Interviewer: An asparagine sits in a loop just ahead of a proline, near the C-terminal end of our target, an archaeal methylated-DNA--[protein]-cysteine S-methyltransferase. The binder is an antibody Fv with heavy (HC) and light (LC) chains, each numbered sequentially.

The target sequence is: MNECELIDDLIRYLRGEVVDFSGYEVDLSGLTDFEQEVIKEARKIEYGSVVTYSELAARIRKPNTARAVGNALSKNPAPIVIPCHRVVSKGGIGGYAFGVEAKRRLLKLETKNPGNAAATQGTCNR

The starting design is: VH: QVQLVQSGAEVKKPGASVKVSCKASGYPFYQYKMNWVRQAPGQGLEWMGDIDPVFDDAQYDKKFQGRVTMTRDTSISTAYMELSRLRSDDTAVYYCARTPLRKLEDRAMDVWGQGTTVTVSS VL: DIQMTQSPSFLSASVGDRVTITCRASQGISSYLAWYQQKPEKAPKRLIYAASKLDSGVPSRFSGSGSGTEFTLTISSLQPEDFATYYCQQYTSGPYTFGQGTKLEIK

This is the structural model for those sequences.
């Protein structure tokens, strides 16, 4: 993994740009098979989209596991790169490892319209 | 079938308020923003604002800031627009219209409600 | 705010004609532009998004092109049901402004 490239992409993302994090490898070896399935499926949720816990459970063919899905998402080793903030409850935002306000800010960032100019900063010391 | 069904026509006096509802069906309500657009008789379309799909949180055109409130109730898949201190030039058809959020390129309004006529006369 | 200017404001044409409507943005909007058709006493209907992508169910005689600040909607062979008012809209940043409209009338 190129640390400089990841840092630049995270900065671009936080400025409101759409960034594709799918090329970054993430070590999931500390997670159970179920937790890995949940996290890998969460990674497929596109920028600006949301999925409910029960819908995610259905996507991994384990319906009625919405609570367990939420618990698995709390073990996400790479927030933002793996977009667990895009998983919500039917009645609202749901929980997040770094607090509901952080989740709210990430979701608001992503639901803004697409007029972001590409950031001119992105220089790393390499 | 995706539908946006709005509340019925309203006649109001200057200084009053109006609250228009937009009931959504046939799609996951939380995955779309709801926009409000108005059209005065014989005039063009005017974007008023939108409401976030997950939050009860909105943005407004500055022309309506301070007079408009947009809310939503996810339990009944319904969005609301309330316009206060009505003037005769607020006479218009008010539309709700949803915006998909899955792809940046497709963030234009794709489905519209039938419109609600609001007439403000003294 | 981004101003959207349509040209012409009125257009008179015959069935079978090729019609072009132009939309200019006061600043760059990339390709984040939509076209809507509105018939009298009806809600607008989206025809095109992303400047050139045809919505499902829209006849292939409609096409859009352009990027940056200059955009066009073309109807290659005008049909009786195409007489309507057409609006462009930018959706890059709020407020998401519309052009003033182009009324297309039968000659």
């Amino acid at each position: 993994m190129n640390e400089c490239e990841l840092i630049d992409d995270l900065i671009r993302y936080l400025r409101g740009e759409v960034v594709d994090f799918s090329g970054y490898e993430v070590d999931l070896s500390g997670l159970t098979d179920f937790e890995q399935e949940v996290i890998k499926e969460a990674r497929k949720i596109e920028y600006g989209s949301v999925v409910t816990y029960s819908e995610l459970a259905a996507r991994i063919r384990k319906p009625n596991t919405a609570r367990a899905v939420g618990n698995a998402l709390s073990k996400n080793p790479a927030p933002i790169v793996i977009p667990c903030h895009r998983v919500v409850s039917k009645g609202g935002i749901g929980g997040y490892a770094f607090g509901v306000e952080a989740k709210r800010r990430l979701l608001k960032l992503e639901t803004k319209n697409p007029g972001n100019a590409a950031a001119t900063q992105g220089t790393c010391n390499r | 079938q995706v539908q946006l069904v709005q509340s019925g026509a309203e006649v109001k006096k200057p200084g009053a308020s109006v609250k228009v509802s937009c009931k959504a069906s046939g799609y996951p309500f939380y995955q779309y923003k709801m926009n409000w657009v108005r059209q005065a008789p014989g005039q063009g379309l005017e974007w008023m604002g939108d409401i976030d799909p997950v939050f009860d949180d909105a943005q407004y055109d500055k022309k309506f800031q301070g007079r408009v409130t947009m809310t939503r109730d996810t339990s009944i898949s319904t969005a609301y627009m309330e316009l206060s201190r009505l003037r005769s030039d607020d006479t218009a058809v008010y539309y709700c219209a949803r915006t998909p959020l899955r792809k940046l390129e497709d963030r234009a309004m794709d489905v519209w409600g039938q419109g609600t006529t609001v007439t403000v006369s003294s | 705010d981004i101003q959207m200017t349509q040209s012409p404001s009125f257009l008179s044409a015959s069935v079978g004609d090729r019609v072009t409507i132009t939309c200019r943005a006061s600043q760059g909007i990339s390709s984040y532009l939509a076209w809507y058709q509105q018939k009298p006493e009806k809600a607008p209907k989206r025809l095109i998004y992303a400047a050139s992508k045809l919505d499902s169910g829209v006849p292939s005689r409609f096409s859009g092109s352009g990027s940056g600040t200059e955009f066009t909607l073309t109807i290659s062979s005008l049909q009786p049901e195409d007489f309507a008012t057409y609006y462009c809209q930018q959706y890059t940043s709020g407020p998401y402004t519309f052009g003033q409209g182009t009324k297309l009338e039968i000659k």

What kind of evidence do we have?

Designer: Every structure and every shift in binding here is computed, with none measured. Each candidate is compared with the baseline, the best design so far.

Interviewer: What does LC Y91->Q do in CDR-L3?

Designer: The starting design has no reliable placement on the target, so the tyrosine's contacts are unknown. The candidate is predicted to bind worse. Its placement is also uncertain, leaving no structural explanation.

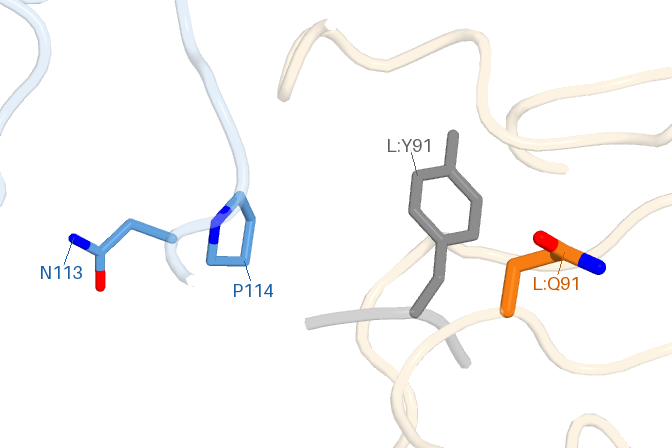
LC Y91->Q is shown with target N113 and P114, with the old side chain gray, the new one orange and target residues blue. Only one of the repeated predictions is pictured each time, with dashes for its possible hydrogen bonds; the text goes by what most predictions agree on, which may be fewer bonds.

Interviewer: And HC R107->K, in CDR-H3?

Designer: The arginine's partners are likewise unknown. Lysine comes out behind in the prediction. It keeps the charge, but there is still no dependable pose to interpret.

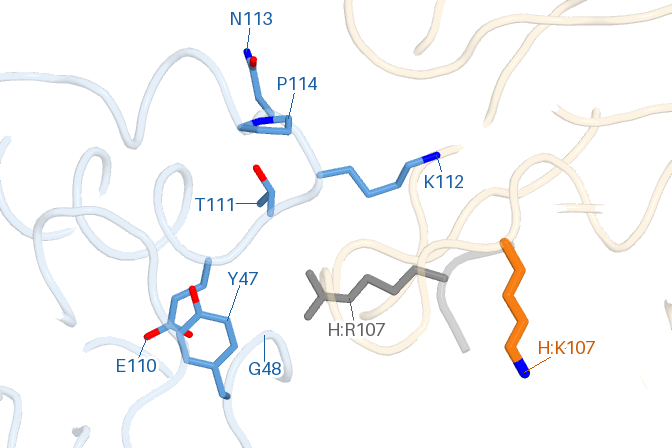
HC R107->K is shown with target Y47, G48 and E110 through P114.

Interviewer: What about HC K33->Q, in CDR-H1?

Designer: This lysine cannot be placed against the target either. The substitution is predicted to be harmful, for reasons the unsettled model cannot show. The starting design remains the baseline.

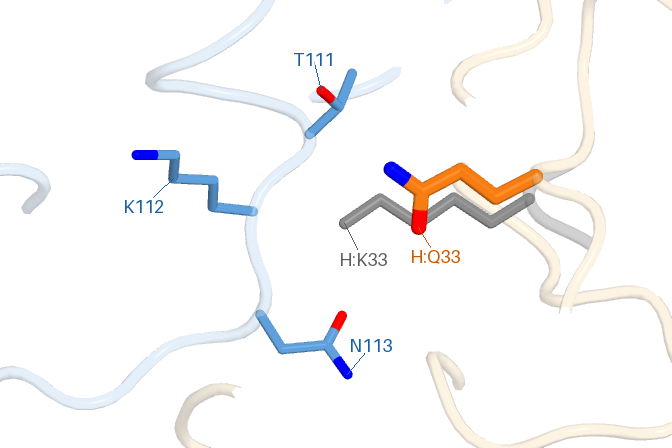
HC K33->Q appears beside target T111, K112 and N113.

Interviewer: How does HC R102->G fare in CDR-H3?

Designer: Again, the arginine has no assignable contacts. This candidate is predicted to bind better and becomes the baseline. The antibody now takes a definite position, with a hydrogen bond between the backbones of HC G102 and target G48. Removing a long side chain probably lets the two backbones approach.

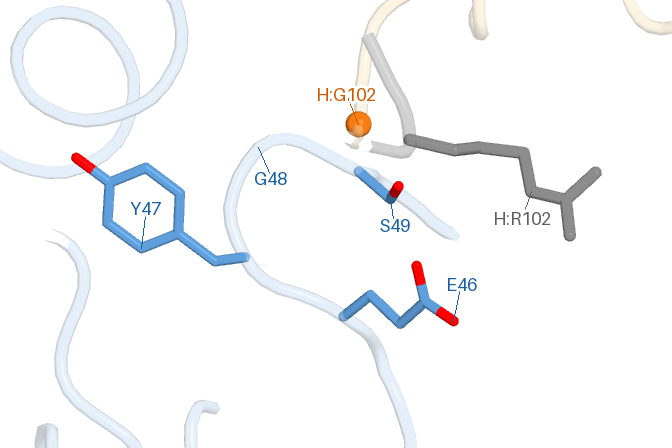
HC R102->G is drawn with target E46, Y47, G48 and S49.

Interviewer: What happens with LC G94->T, in CDR-L3?

Designer: The glycine makes no consistent contact. Threonine comes out ahead in the prediction and is carried forward. It only grazes target N113 and N116, but LC S93 now rests against target G115, and LC Y96 hydrogen-bonds to N113. Meanwhile, HC L101 loses its packing against target T111, and LC Y91 its backbone hydrogen bond to N113. Threonine may act mainly by restricting the loop's shape.

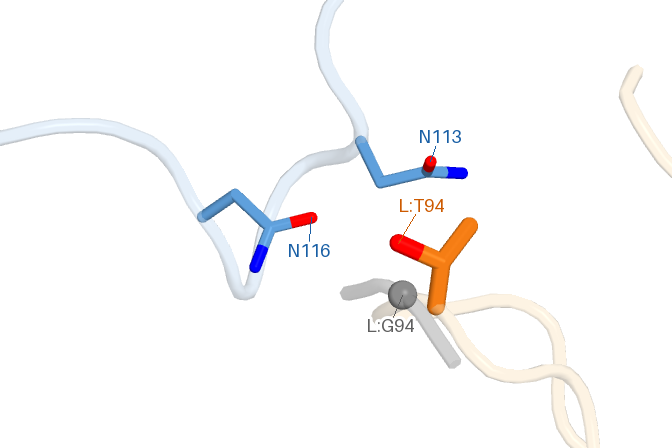
LC G94->T is shown near target N113 and N116.

Interviewer: And LC Y96->S, in the same loop?

Designer: The tyrosine lies against target N113 and hydrogen-bonds to it. Serine is predicted to be harmful, so tyrosine stays. The new residue has no lasting contact, although HC L101 regains its packing with target T111. Serine has a hydroxyl too, but probably lacks the reach.

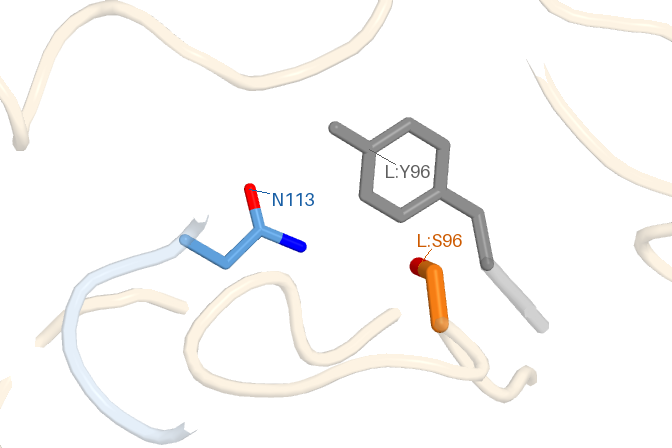
LC Y96->S is drawn with target N113.

Interviewer: What does HC D57->E change in CDR-H2?

Designer: The aspartate forms a salt bridge with target K108. The prediction is about level, and the baseline keeps aspartate. Glutamate pairs with both target R104 and K108, so either acid seems to suit this basic patch, with no evident reward for the added bridge.

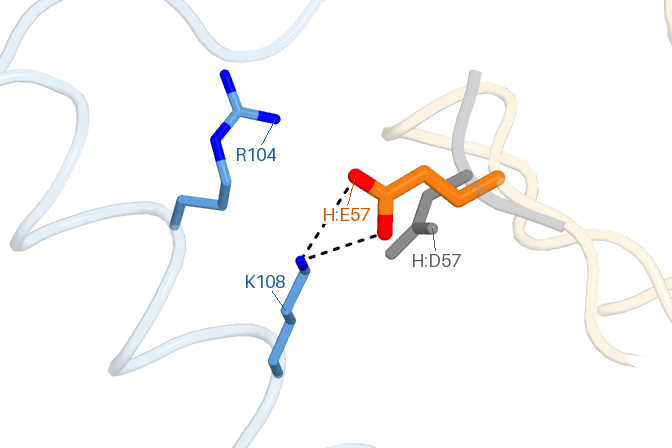
HC D57->E appears with target R104 and K108.

Interviewer: How about LC T94->K?

Designer: The threonine lightly brushes target N113 and N116. With lysine the design is predicted to bind worse, so threonine remains. Lysine does lie against N113, so contact alone does not explain the result. Like glycine, it lacks the branching near the backbone that may steady this loop.

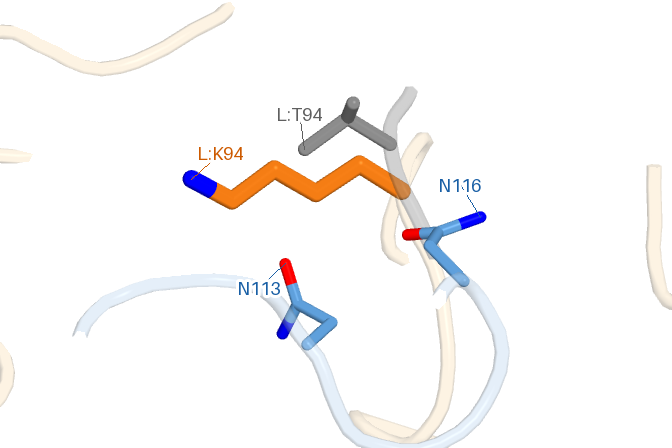
LC T94->K is shown near target N113 and N116.

Interviewer: What comes of HC Q31->Y, in CDR-H1?

Designer: The glutamine hydrogen-bonds to the backbone of target V50. This candidate comes out far behind in the prediction and is dropped. The complex no longer has a reliable arrangement, perhaps because a bulky ring cannot fit where the slender amide meets the backbone.

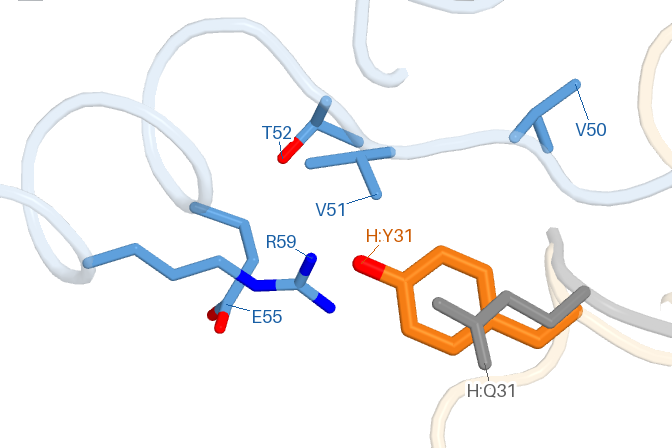
HC Q31->Y is drawn with target V50, V51, T52, E55 and R59.

Interviewer: And HC G102->Q?

Designer: The glycine makes that backbone hydrogen bond with target G48. Glutamine is predicted to be very harmful, and glycine stays. The model loses its definite pose. Since arginine also leaves the pose uncertain, there is probably little room here for a long side chain, charged or neutral.

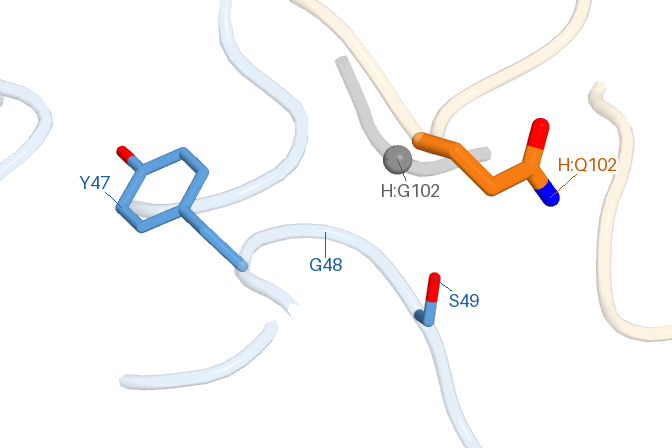
HC G102->Q appears beside target Y47, G48 and S49.

Interviewer: What about its neighbor, with HC L101->T?

Designer: The leucine skims target G48, S49, V50 and T111. The substitution is predicted to be harmless, but brings no gain and is not kept. Threonine hydrogen-bonds to the G48 backbone, which may offset the loss of loose nonpolar contact.

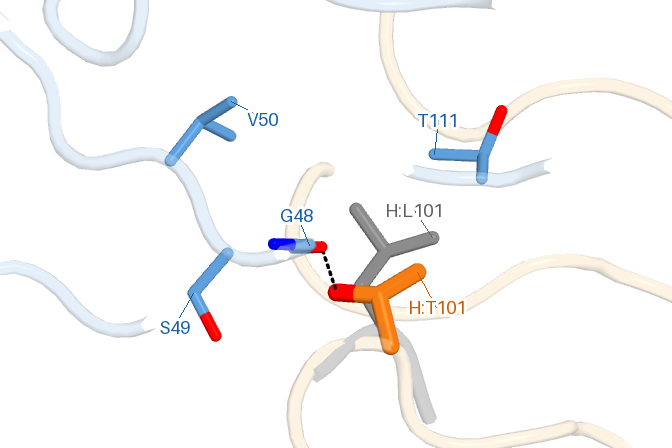
HC L101->T is shown with target G48, S49, V50 and T111.

Interviewer: How does LC Y96->D fare?

Designer: In the baseline, the tyrosine still gives target N113 both packing and a hydrogen bond. The aspartate candidate is predicted to bind far worse and is set aside. It cannot be placed with confidence. As with serine, the side chain is probably too short, and burying a charge could add to the cost.

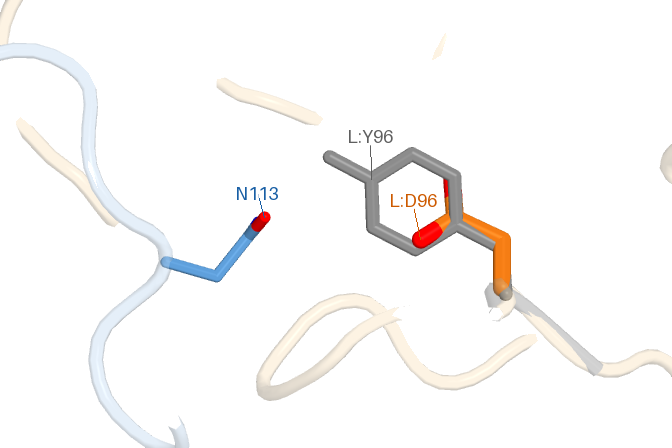
LC Y96->D is shown with target N113, the variant laid onto the earlier design's pose.

Interviewer: What does LC T92->Y do in CDR-L3?

Designer: The threonine hydrogen-bonds to the backbone of target G115 through both its backbone and its side chain. Tyrosine is predicted to be helpful and joins the baseline. It keeps the bond between backbones and lies against target P114 and G115, while LC Y91 recovers its backbone hydrogen bond to target N113. Aromatic rings often sit well on proline and glycine, which may outweigh the lost hydroxyl bond.

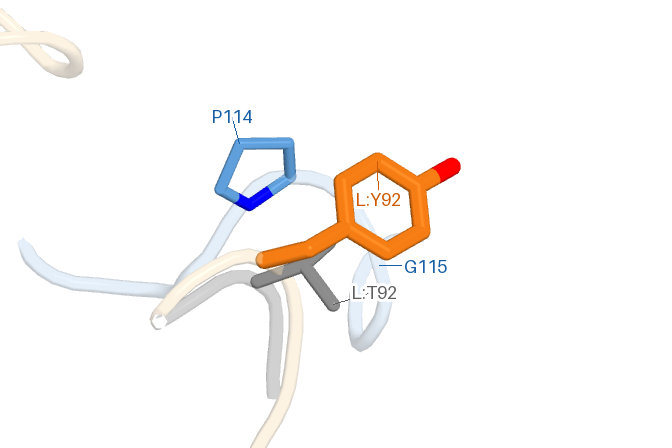
LC T92->Y is drawn with target P114 and G115.

Interviewer: And HC F55->L, in CDR-H2?

Designer: The phenylalanine rests against target I93, R104, L107 and K108. Leucine comes out ahead in the prediction and is retained. It gives up I93, keeps the helical contacts and adds a backbone hydrogen bond to R104. HC V54 now meets target V88, and the bond from HC Q31 to target V50 reappears, though HC R107 loses one to the backbone of target T111. The smaller side chain may let the neighboring loops settle closer.

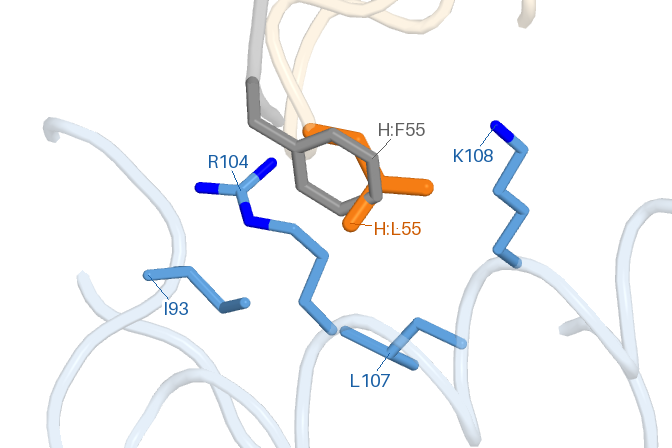
HC F55->L appears with target I93, R104, L107 and K108.

Interviewer: What happens with HC K103->R, in CDR-H3?

Designer: The lysine makes only glancing contact with target E46 and Y47. Predicted binding is essentially unchanged, so lysine stays. Arginine touches the same residues just as lightly, which suggests a peripheral position.

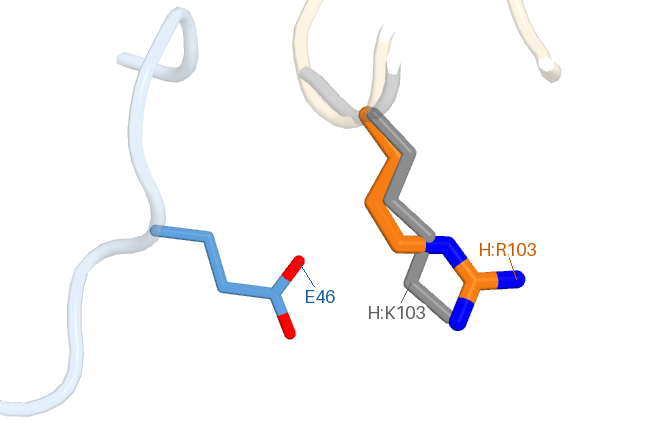
HC K103->R is shown near target E46.

Interviewer: How about LC P95->L, in CDR-L3?

Designer: The proline has no regular partner on the target. The candidate comes out about even in the prediction, and the baseline stands. Leucine finds no partner either, but other contacts shift. HC R107 gains hydrogen bonds to target N113 and the T111 backbone, and LC T94 meets target K112. In exchange, HC K33 and LC Y96 lose their bonds to T111 and N113 respectively, and LC S93 leaves target G115. These changes may roughly cancel.

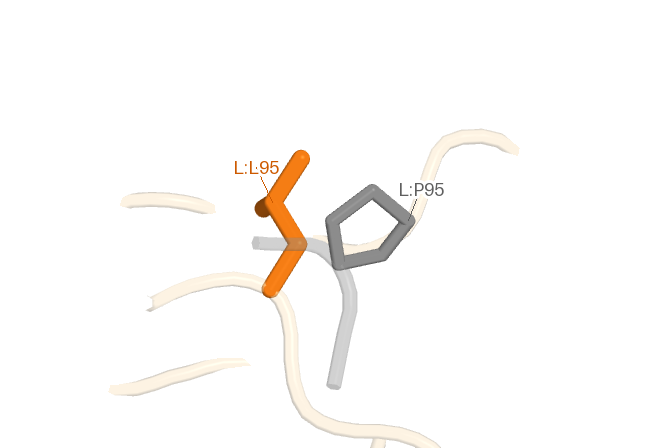
LC P95->L is shown with no target residue close enough to draw.

Interviewer: Which design is best overall?

Designer: The one combining HC R102->G, LC G94->T, LC T92->Y and HC F55->L. It is predicted to bind far better than the start, with a confidently modelled interface.

Its sequence is: VH: QVQLVQSGAEVKKPGASVKVSCKASGYPFYQYKMNWVRQAPGQGLEWMGDIDPVLDDAQYDKKFQGRVTMTRDTSISTAYMELSRLRSDDTAVYYCARTPLGKLEDRAMDVWGQGTTVTVSS VL: DIQMTQSPSFLSASVGDRVTITCRASQGISSYLAWYQQKPEKAPKRLIYAASKLDSGVPSRFSGSGSGTEFTLTISSLQPEDFATYYCQQYYSTPYTFGQGTKLEIK

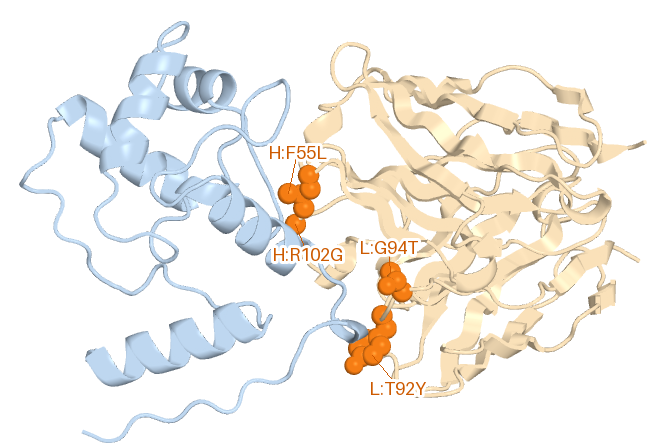
The whole final complex is shown with the target pale blue, the binder pale orange and side chains that differ from the start as orange spheres.

Interviewer: So what does this target want from a binder?

Designer: The predictions favor a close fit to its exposed backbone. That means glycine at HC 102, near target G48, and glutamine at HC 31 for target V50. HC K33 and HC R107 supply hydrogen bonds along the backbone of target E110 through K112.

Around target N113, P114 and G115, they favor tyrosines, with LC Y96 and LC Y91 engaging the asparagine and LC Y92 and LC Y32 covering the proline. Threonine suits LC 94, which hydrogen-bonds to target N116 in the final model.

On the helix carrying target R104, L107 and K108, they favor leucine over phenylalanine at HC 55 and accept either acid at HC 57. Further modelled packing comes from HC Y30 on target V50 through T52, HC V54 on target V88 and I93, and HC L104 on target V18 and P114, though no candidate tests those positions.

The predictions argue most strongly against a long side chain at HC 102, a bulky ring at HC 31 and a short acidic residue at LC 96.